Student: Which surface of the target does this binder cover?

Tutor: The target is the calcium sensor calmodulin. The binder's first helix lies against its N-terminal lobe, and the other two cover a hydrophobic, acid-rimmed patch on its C-terminal lobe. Every structure here, and every gain, loss or tie, is computed rather than measured.

Student: The target sequence is MAEQLTEEQIAEFKEAFALFDKDGDGTITTKELGTVMRSLGQNPTEAELQDMINEVDADGNGTIDFPEFLSLMARKMKEQDSEEELIEAFKVFDRDGNGLISAAELRHVMTNLGEKLTDDEVDEMIREADIDGDGHINYEEFVRMMVSK

The starting binder, our first reference, is SEEEIREKAKQLEIRYYRRRYEEIMRLLKEYGISERLRSIYRRLFEKFKEKAEKSEDEKIIRELFEDFPAVNIFFLYYVKRR

Co-folded model of the target and the binder:
């Protein structure tokens, strides 16, 4: 299935862009790019931001117009399901980096978010995700299967 | 002011995750994920939203917005296995 921006998404992007278009001239500064993207749920790295800026600000004028911003957003959103980004997200749970998520790790993350789950709730989350029945979630193999299609 | 713009940007970010939550909850229901798991997800989102709206500590806010996307991916994992 092709990833395409809906009219509703474009309207949301325009709203966020306009917040930083202080002069109403249809541009934002390159310094504001990261903040606008984060307000729309994207989390580019500093290296990604610099690459984006280099691509659209070749003349060095420090501004980005809305068509350029739309193009950057569309590309970043397409990359959102990459194996590396999915694995990085799961690593929030996998503190020892072994490709598995334990009940203790799951509970730790949920508690940091402010929600203390009961033992039964944590057990159900693991049980529904644990193909092998060993009490752990093996996310690395699953992520690779999803992105390889 | 810059403070007003930052607060509005935070509210837009919260709105994005609220819409994402609604979409993921719809998928969880559609794919028959248990009410118990859906209830856990609902409570996680509500706590996330409450902390994001009430916190004035920029580091805490950034950690919330870095961690909650991982929760979304975790719950989408249940959907994508079906």
């Amino acid at each position: 299935m092709a990833e395409q921006l809906t009219e509703e998404q474009i309207a949301e992007f325009k709203e966020a862009f306009a917040l930083f278009d202080k002069d109403g001239d249809g541009t934002i500064t390159t310094k504001e790019l990261g903040t606008v993207m984060r307000s729309l749920g994207q989390n580019p790295t500093e290296a990604e931001l610099q690459d984006m800026i280099n691509e659209v600000d070749a003349d060095g004028n420090g501004t980005i117009d809305f068509p350029e911003f739309l193009s950057l957003m569309a590309r970043k959103m397409k990359e959102q399901d990459s194996e590396e980004e999915l694995i990085e997200a799961f690593k929030v749970f996998d503190r020892d980096g072994n490709g598995l998520i334990s009940a203790a790790e799951l509970r730790h993350v949920m508690t940091n978010l402010g929600e203390k789950l009961t033992d039964d709730e944590v057990d159900e989350m693991i049980r529904e995700a644990d193909i092998d029945g060993d009490g752990h979630i093996n996310y690395e193999e699953f992520v690779r299967m999803m992105v390889s299609k | 002011s810059e403070e007003e713009i930052r607060e509005k940007a935070k509210q837009l970010e919260i709105r994005y995750y609220r819409r994402r939550y609604e979409e993921i909850m719809r998928l969880l229901k559609e794919y028959g994920i248990s009410e118990r798991l859906r209830s856990i997800y609902r409570r996680l989102f509500e706590k996330f939203k409450e902390k994001a709206e009430k916190s004035e500590d920029e580091k805490i806010i950034r950690e919330l917005f870095e961690d909650f996307p991982a929760v979304n991916i975790f719950f989408l994992y249940y959907v994508k296995r079906r």

Binder Y16 rests against target L40 and G41, and binder R43 forms salt bridges with target E115 and E121. What is the predicted verdict on Y16D with R43Q: tighter, looser or the same?

Tutor: Looser, and the mutant cannot be placed on the target with confidence. Losing a ring and two salt bridges while adding an acid near an acidic protein could all contribute.

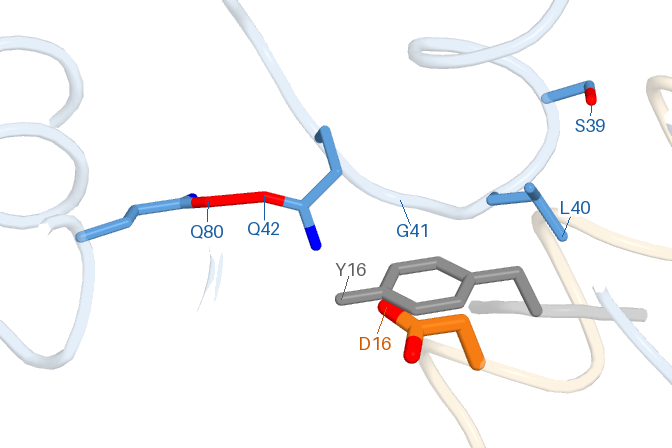
Y16D near target L40 and G41, with the old side chain gray, the new one orange and target residues blue. Only one of the repeated predictions is pictured each time, with dashes for its possible hydrogen bonds; the text follows the consensus of the predictions, so the two can differ.

Student: Binder I40 touches target L117, E121 and M125. Does I40V show enhanced predicted affinity over the reference?

Tutor: No, comparable. Valine loses target M125 but keeps the other two, apparently enough. The reference stays.

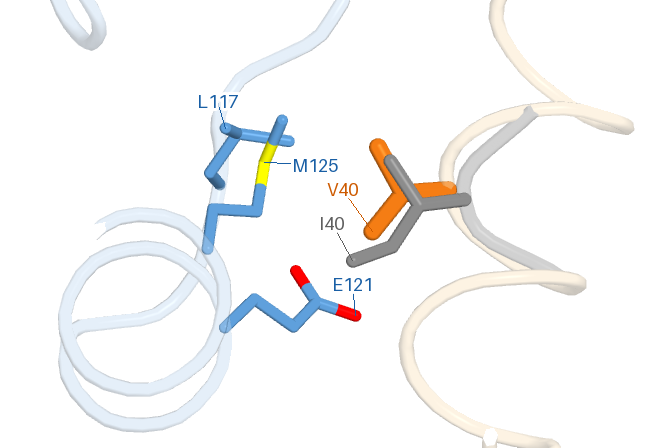
I40V with target L117, E121 and M125.

Student: Binder I73 sits against target L86, A89 and F90. Would I73Y likely compromise the hold?

Tutor: Unlikely; it is predicted to tighten. Tyrosine still meets target L86 and A89 and adds hydrogen bonds to D81 and E85. A ring with a polar tip seems suited to this border between greasy and acidic surface. This mutant becomes the reference.

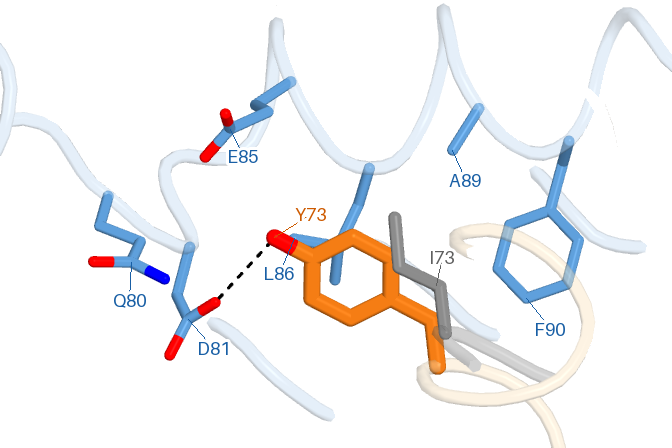
I73Y with target D81, E85, L86 and A89.

Student: Does replacing that tyrosine through Y73R, along with K8R at a residue touching target L19, give better predicted affinity?

Tutor: No, poorer. Binder R8 keeps its contact, while R73 retains target L86 and A89 but loses both hydrogen bonds. That loss is the likelier cause: nearby acids do not guarantee an arginine a salt bridge.

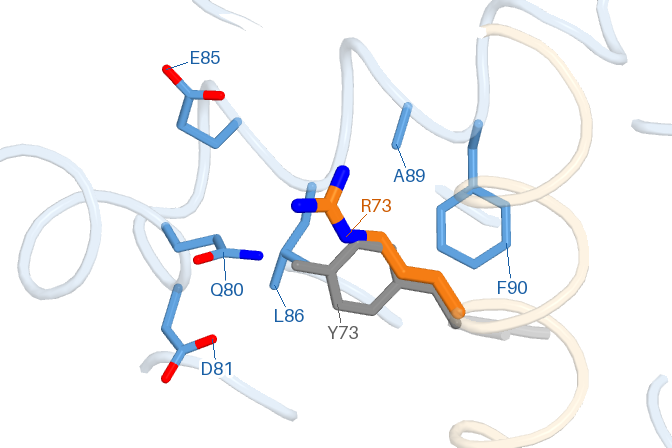
Y73R with target D81, E85, L86 and A89.

Student: Binder E13 meets target R38 and S39, with a backbone hydrogen bond to S39; binder Y77 contacts target A129, I131, F142 and M145. Do E13Q and Y77F improve the binder?

Tutor: It appears not; predicted binding is about level. Glutamine keeps those contacts and adds a hydrogen bond to the target's R38 backbone, while phenylalanine loses only M145. The acid and hydroxyl look dispensable, but neither substitution is kept.

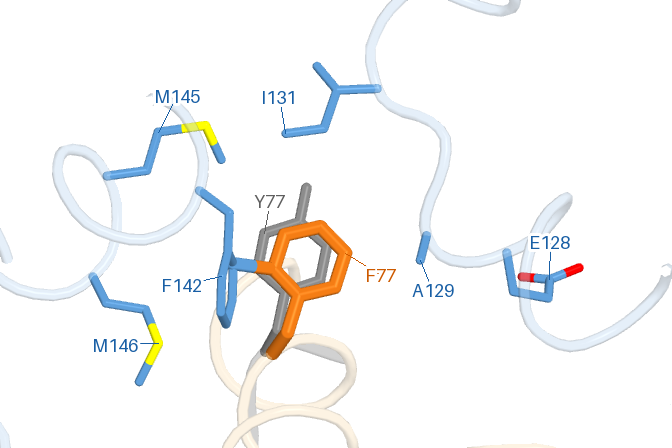
Y77F with target A129, I131, F142 and M145.

Student: Binder R20 pairs with target D81, and binder F74 nestles among target F90, L106, M125 and I137. Is the R20Q, F74Y mutant expected to bind less or more avidly?

Tutor: About equally. Glutamine has no lasting contact, while tyrosine keeps the ring's neighbors and hydrogen-bonds to the target's M125 backbone. Either both matter little or they cancel.

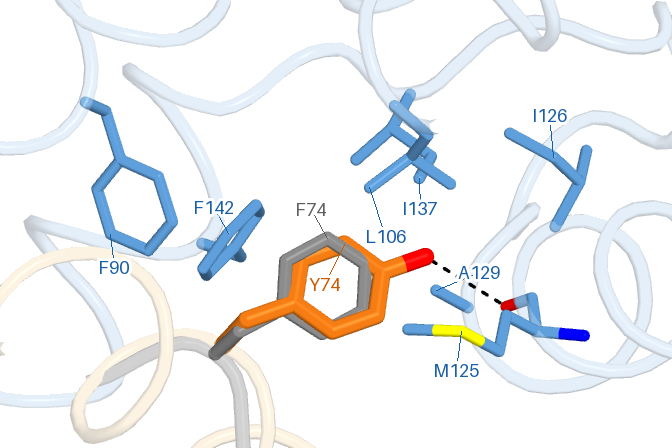
F74Y with target F90, L106, M125 and I137.

Student: Binder P69 only grazes target N43. What is the predicted verdict on P69R together with Y77F, in the hydrophobic site around target F142?

Tutor: Tighter. Arginine lies against target N43 and forms a salt bridge with E85, and phenylalanine keeps the tyrosine's contacts. Since Y77F was in a neutral pair earlier, the arginine is the likelier source, though it is not tested alone. Both enter the reference.

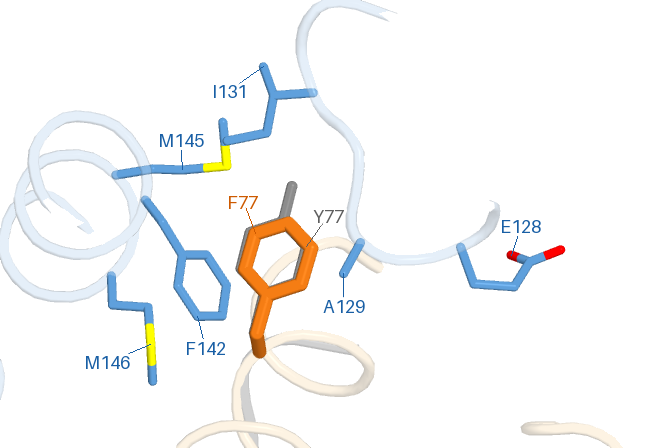
Y77F with target A129, I131, F142 and M145.

Student: Binder R43 bridges to target E115 and E121, and binder V71 touches target M110. Do R43A and V71L enhance predicted affinity?

Tutor: No, it is comparable. Alanine gives up both bridges, while leucine adds target L113. Unless leucine compensates, those bridges matter little, which shifts suspicion for the first mutant toward Y16D.

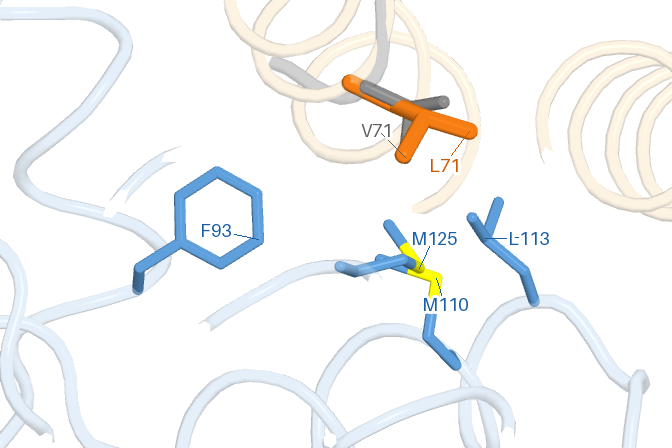
V71L with target M110 and L113.

Student: Would Y16M and K51T likely compromise the hold? Binder Y16 covers target L40 and G41, and K51 hydrogen-bonds to the target's N112 backbone.

Tutor: Yes, the prediction is weaker. Methionine touches target E12 and L40 but leaves G41, and threonine makes no stable contact. A flat ring may cover glycine better, or the lysine's reach may be missed.

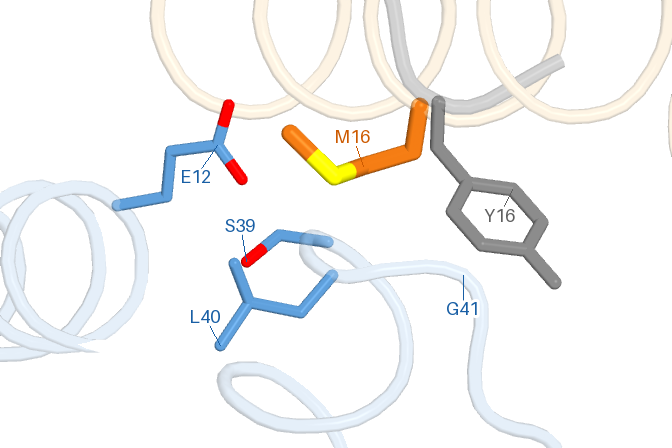
Y16M with target E12, L40 and G41.

Student: Binder A70 touches target F93. Does A70L give better predicted affinity than the reference?

Tutor: No, poorer. Leucine adds target F90 and V109, but binder L37 loses target M125 and E128, and binder Y73 loses target A89. The extra bulk probably nudges the helices out of their fit.

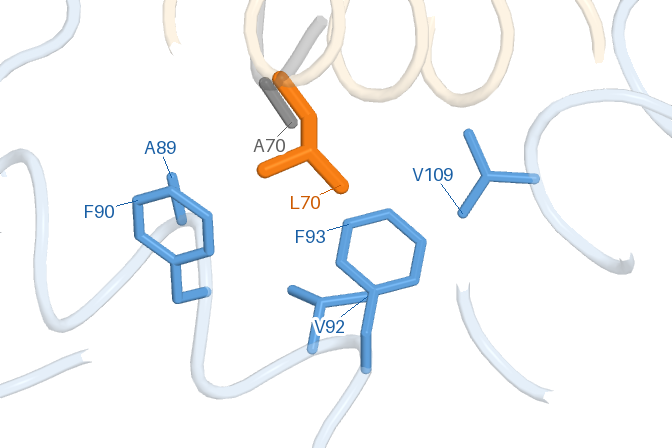
A70L with target F90, F93 and V109.

Student: Binder R36 touches target D120 and forms a salt bridge with E124; binder F74 fills the pocket lined by target F90, L106 and M125. Do R36Y and F74D improve things?

Tutor: It appears not; predicted binding worsens greatly. Tyrosine lies against target E121 and E124 without the bridge, and aspartate merely brushes F90. Vacating a hydrophobic pocket and putting a charge there is probably the main cost, though the pair is not separated.

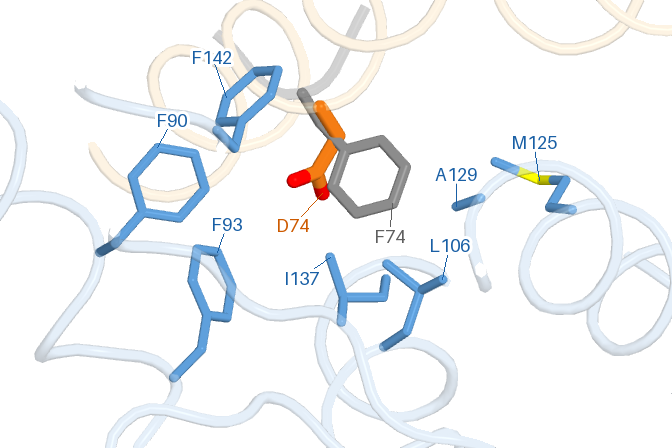
F74D with target F90, L106, M125 and I137.

Student: Binder L12 contacts target A16, and binder E13 meets target R38 and S39. Should the L12F, E13L mutant bind less or more avidly?

Tutor: Less avidly, in the model. Phenylalanine adds target E15 and L19, but leucine lacks the backbone bond to S39, and binder I5 and A9 lose target L19 and F20 respectively. The first helix may be displaced.

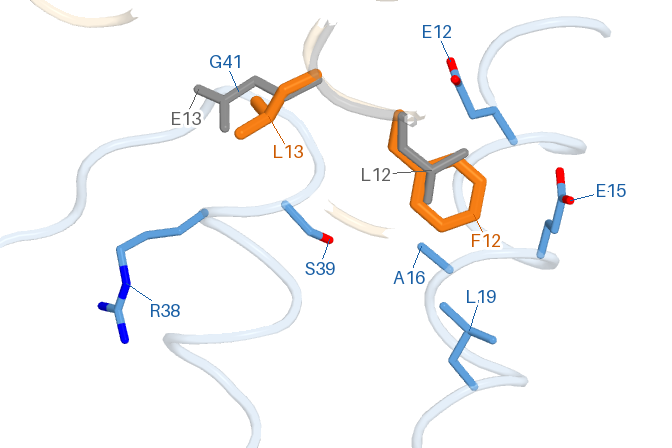
L12F and E13L with target A16, L19, R38 and S39.

Student: And the predicted verdict on Y16F with L37R? Binder Y16 faces target L40 and G41, and L37 touches target E124, M125 and E128.

Tutor: About the same. Phenylalanine keeps both contacts, suggesting the ring matters more than the hydroxyl. Arginine trades target M125 for salt bridges with E124 and E128, seemingly an even exchange.

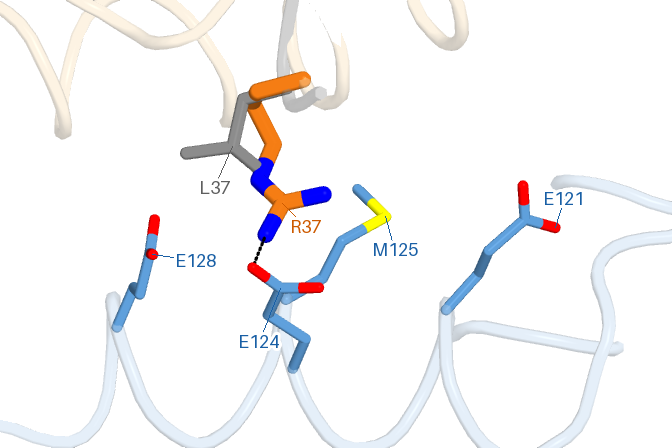
L37R with target E124, M125 and E128.

Student: Binder E13 adjoins target R38 and S39, and binder R19 pairs with target E12. Do E13D and R19S enhance predicted affinity?

Tutor: No, they diminish it. Neither new residue holds a contact, and binder I5 and A9 slip off target F20. Shorter side chains may leave the first helix poorly anchored.

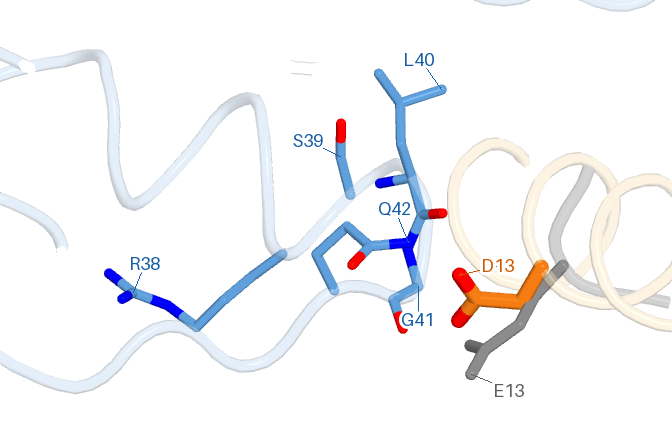
E13D with target R38 and S39.

Student: Binder L44 touches target M110 and E115, and binder R81 hydrogen-bonds to the target's E128 backbone. Would L44I and R81M likely compromise the hold?

Tutor: Unlikely; the model has it tightening. Isoleucine adds target L113, methionine exchanges the hydrogen bond for contact with target A129, and binder F48 gains a backbone bond to target L113. Closer nonpolar fit may explain it, but neither substitution can claim it alone. This is the new reference.

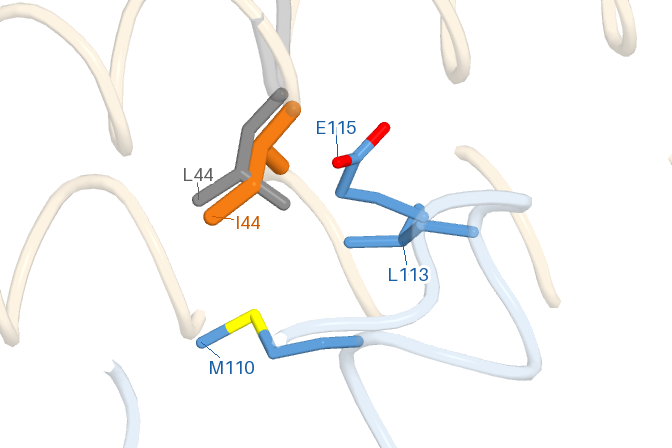
L44I with target M110, L113 and E115.

Student: Binder D67 contacts target V109 and L113, and binder F68 skims target L113. Do D67E and F68L give better predicted affinity?

Tutor: No, poorer. Glutamate adds target V92 and a hydrogen bond to N112, and leucine still just skims L113. Binder Y16 loses a hydrogen bond to target Q80 and binder A70 loses target A89, but the contacts offer no clear explanation.

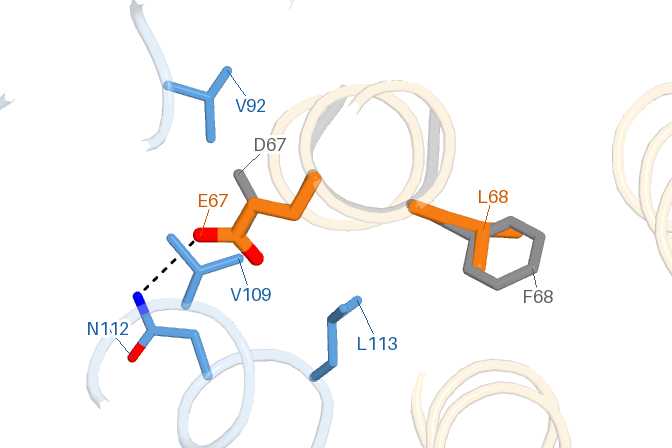
D67E and F68L with target V92, V109, N112 and L113.

Student: Which design is best overall?

Tutor: The one carrying L44I, P69R, I73Y, Y77F and R81M, predicted to bind far better than the start: SEEEIREKAKQLEIRYYRRRYEEIMRLLKEYGISERLRSIYRRIFEKFKEKAEKSEDEKIIRELFEDFRAVNYFFLFYVKMR

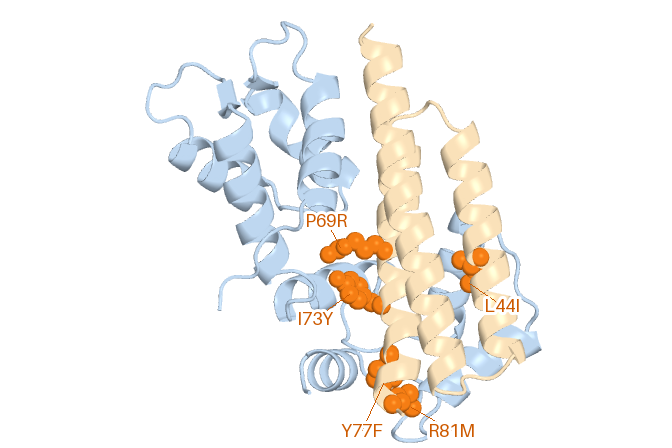
The whole final complex, with the target pale blue, the binder pale orange and side chains that differ from the start as orange spheres.

Student: So what does this target want from a binder?

Tutor: The predictions favor a third helix with aromatic rings at binder 74 and 77 in the C-terminal hydrophobic patch, a small residue at 70, and tyrosine at 73 reaching target D81. Arginine at binder 69 and methionine at 81 belong to favorable pairs, though the arginine's salt bridge is absent from the final model.

On the second helix, they favor branched hydrophobic residues at binder 40 and 44, while 37 and 43 seem more forgiving. On the first, they favor a ring at 16 and glutamate or glutamine at 13, beside target S39.

They argue against bulk at binder 70 and, from paired substitutions, against aspartate at 16 or 74 and arginine at 73. Added contacts are not enough: several mutants gain them locally, lose others elsewhere, and are predicted to bind more weakly.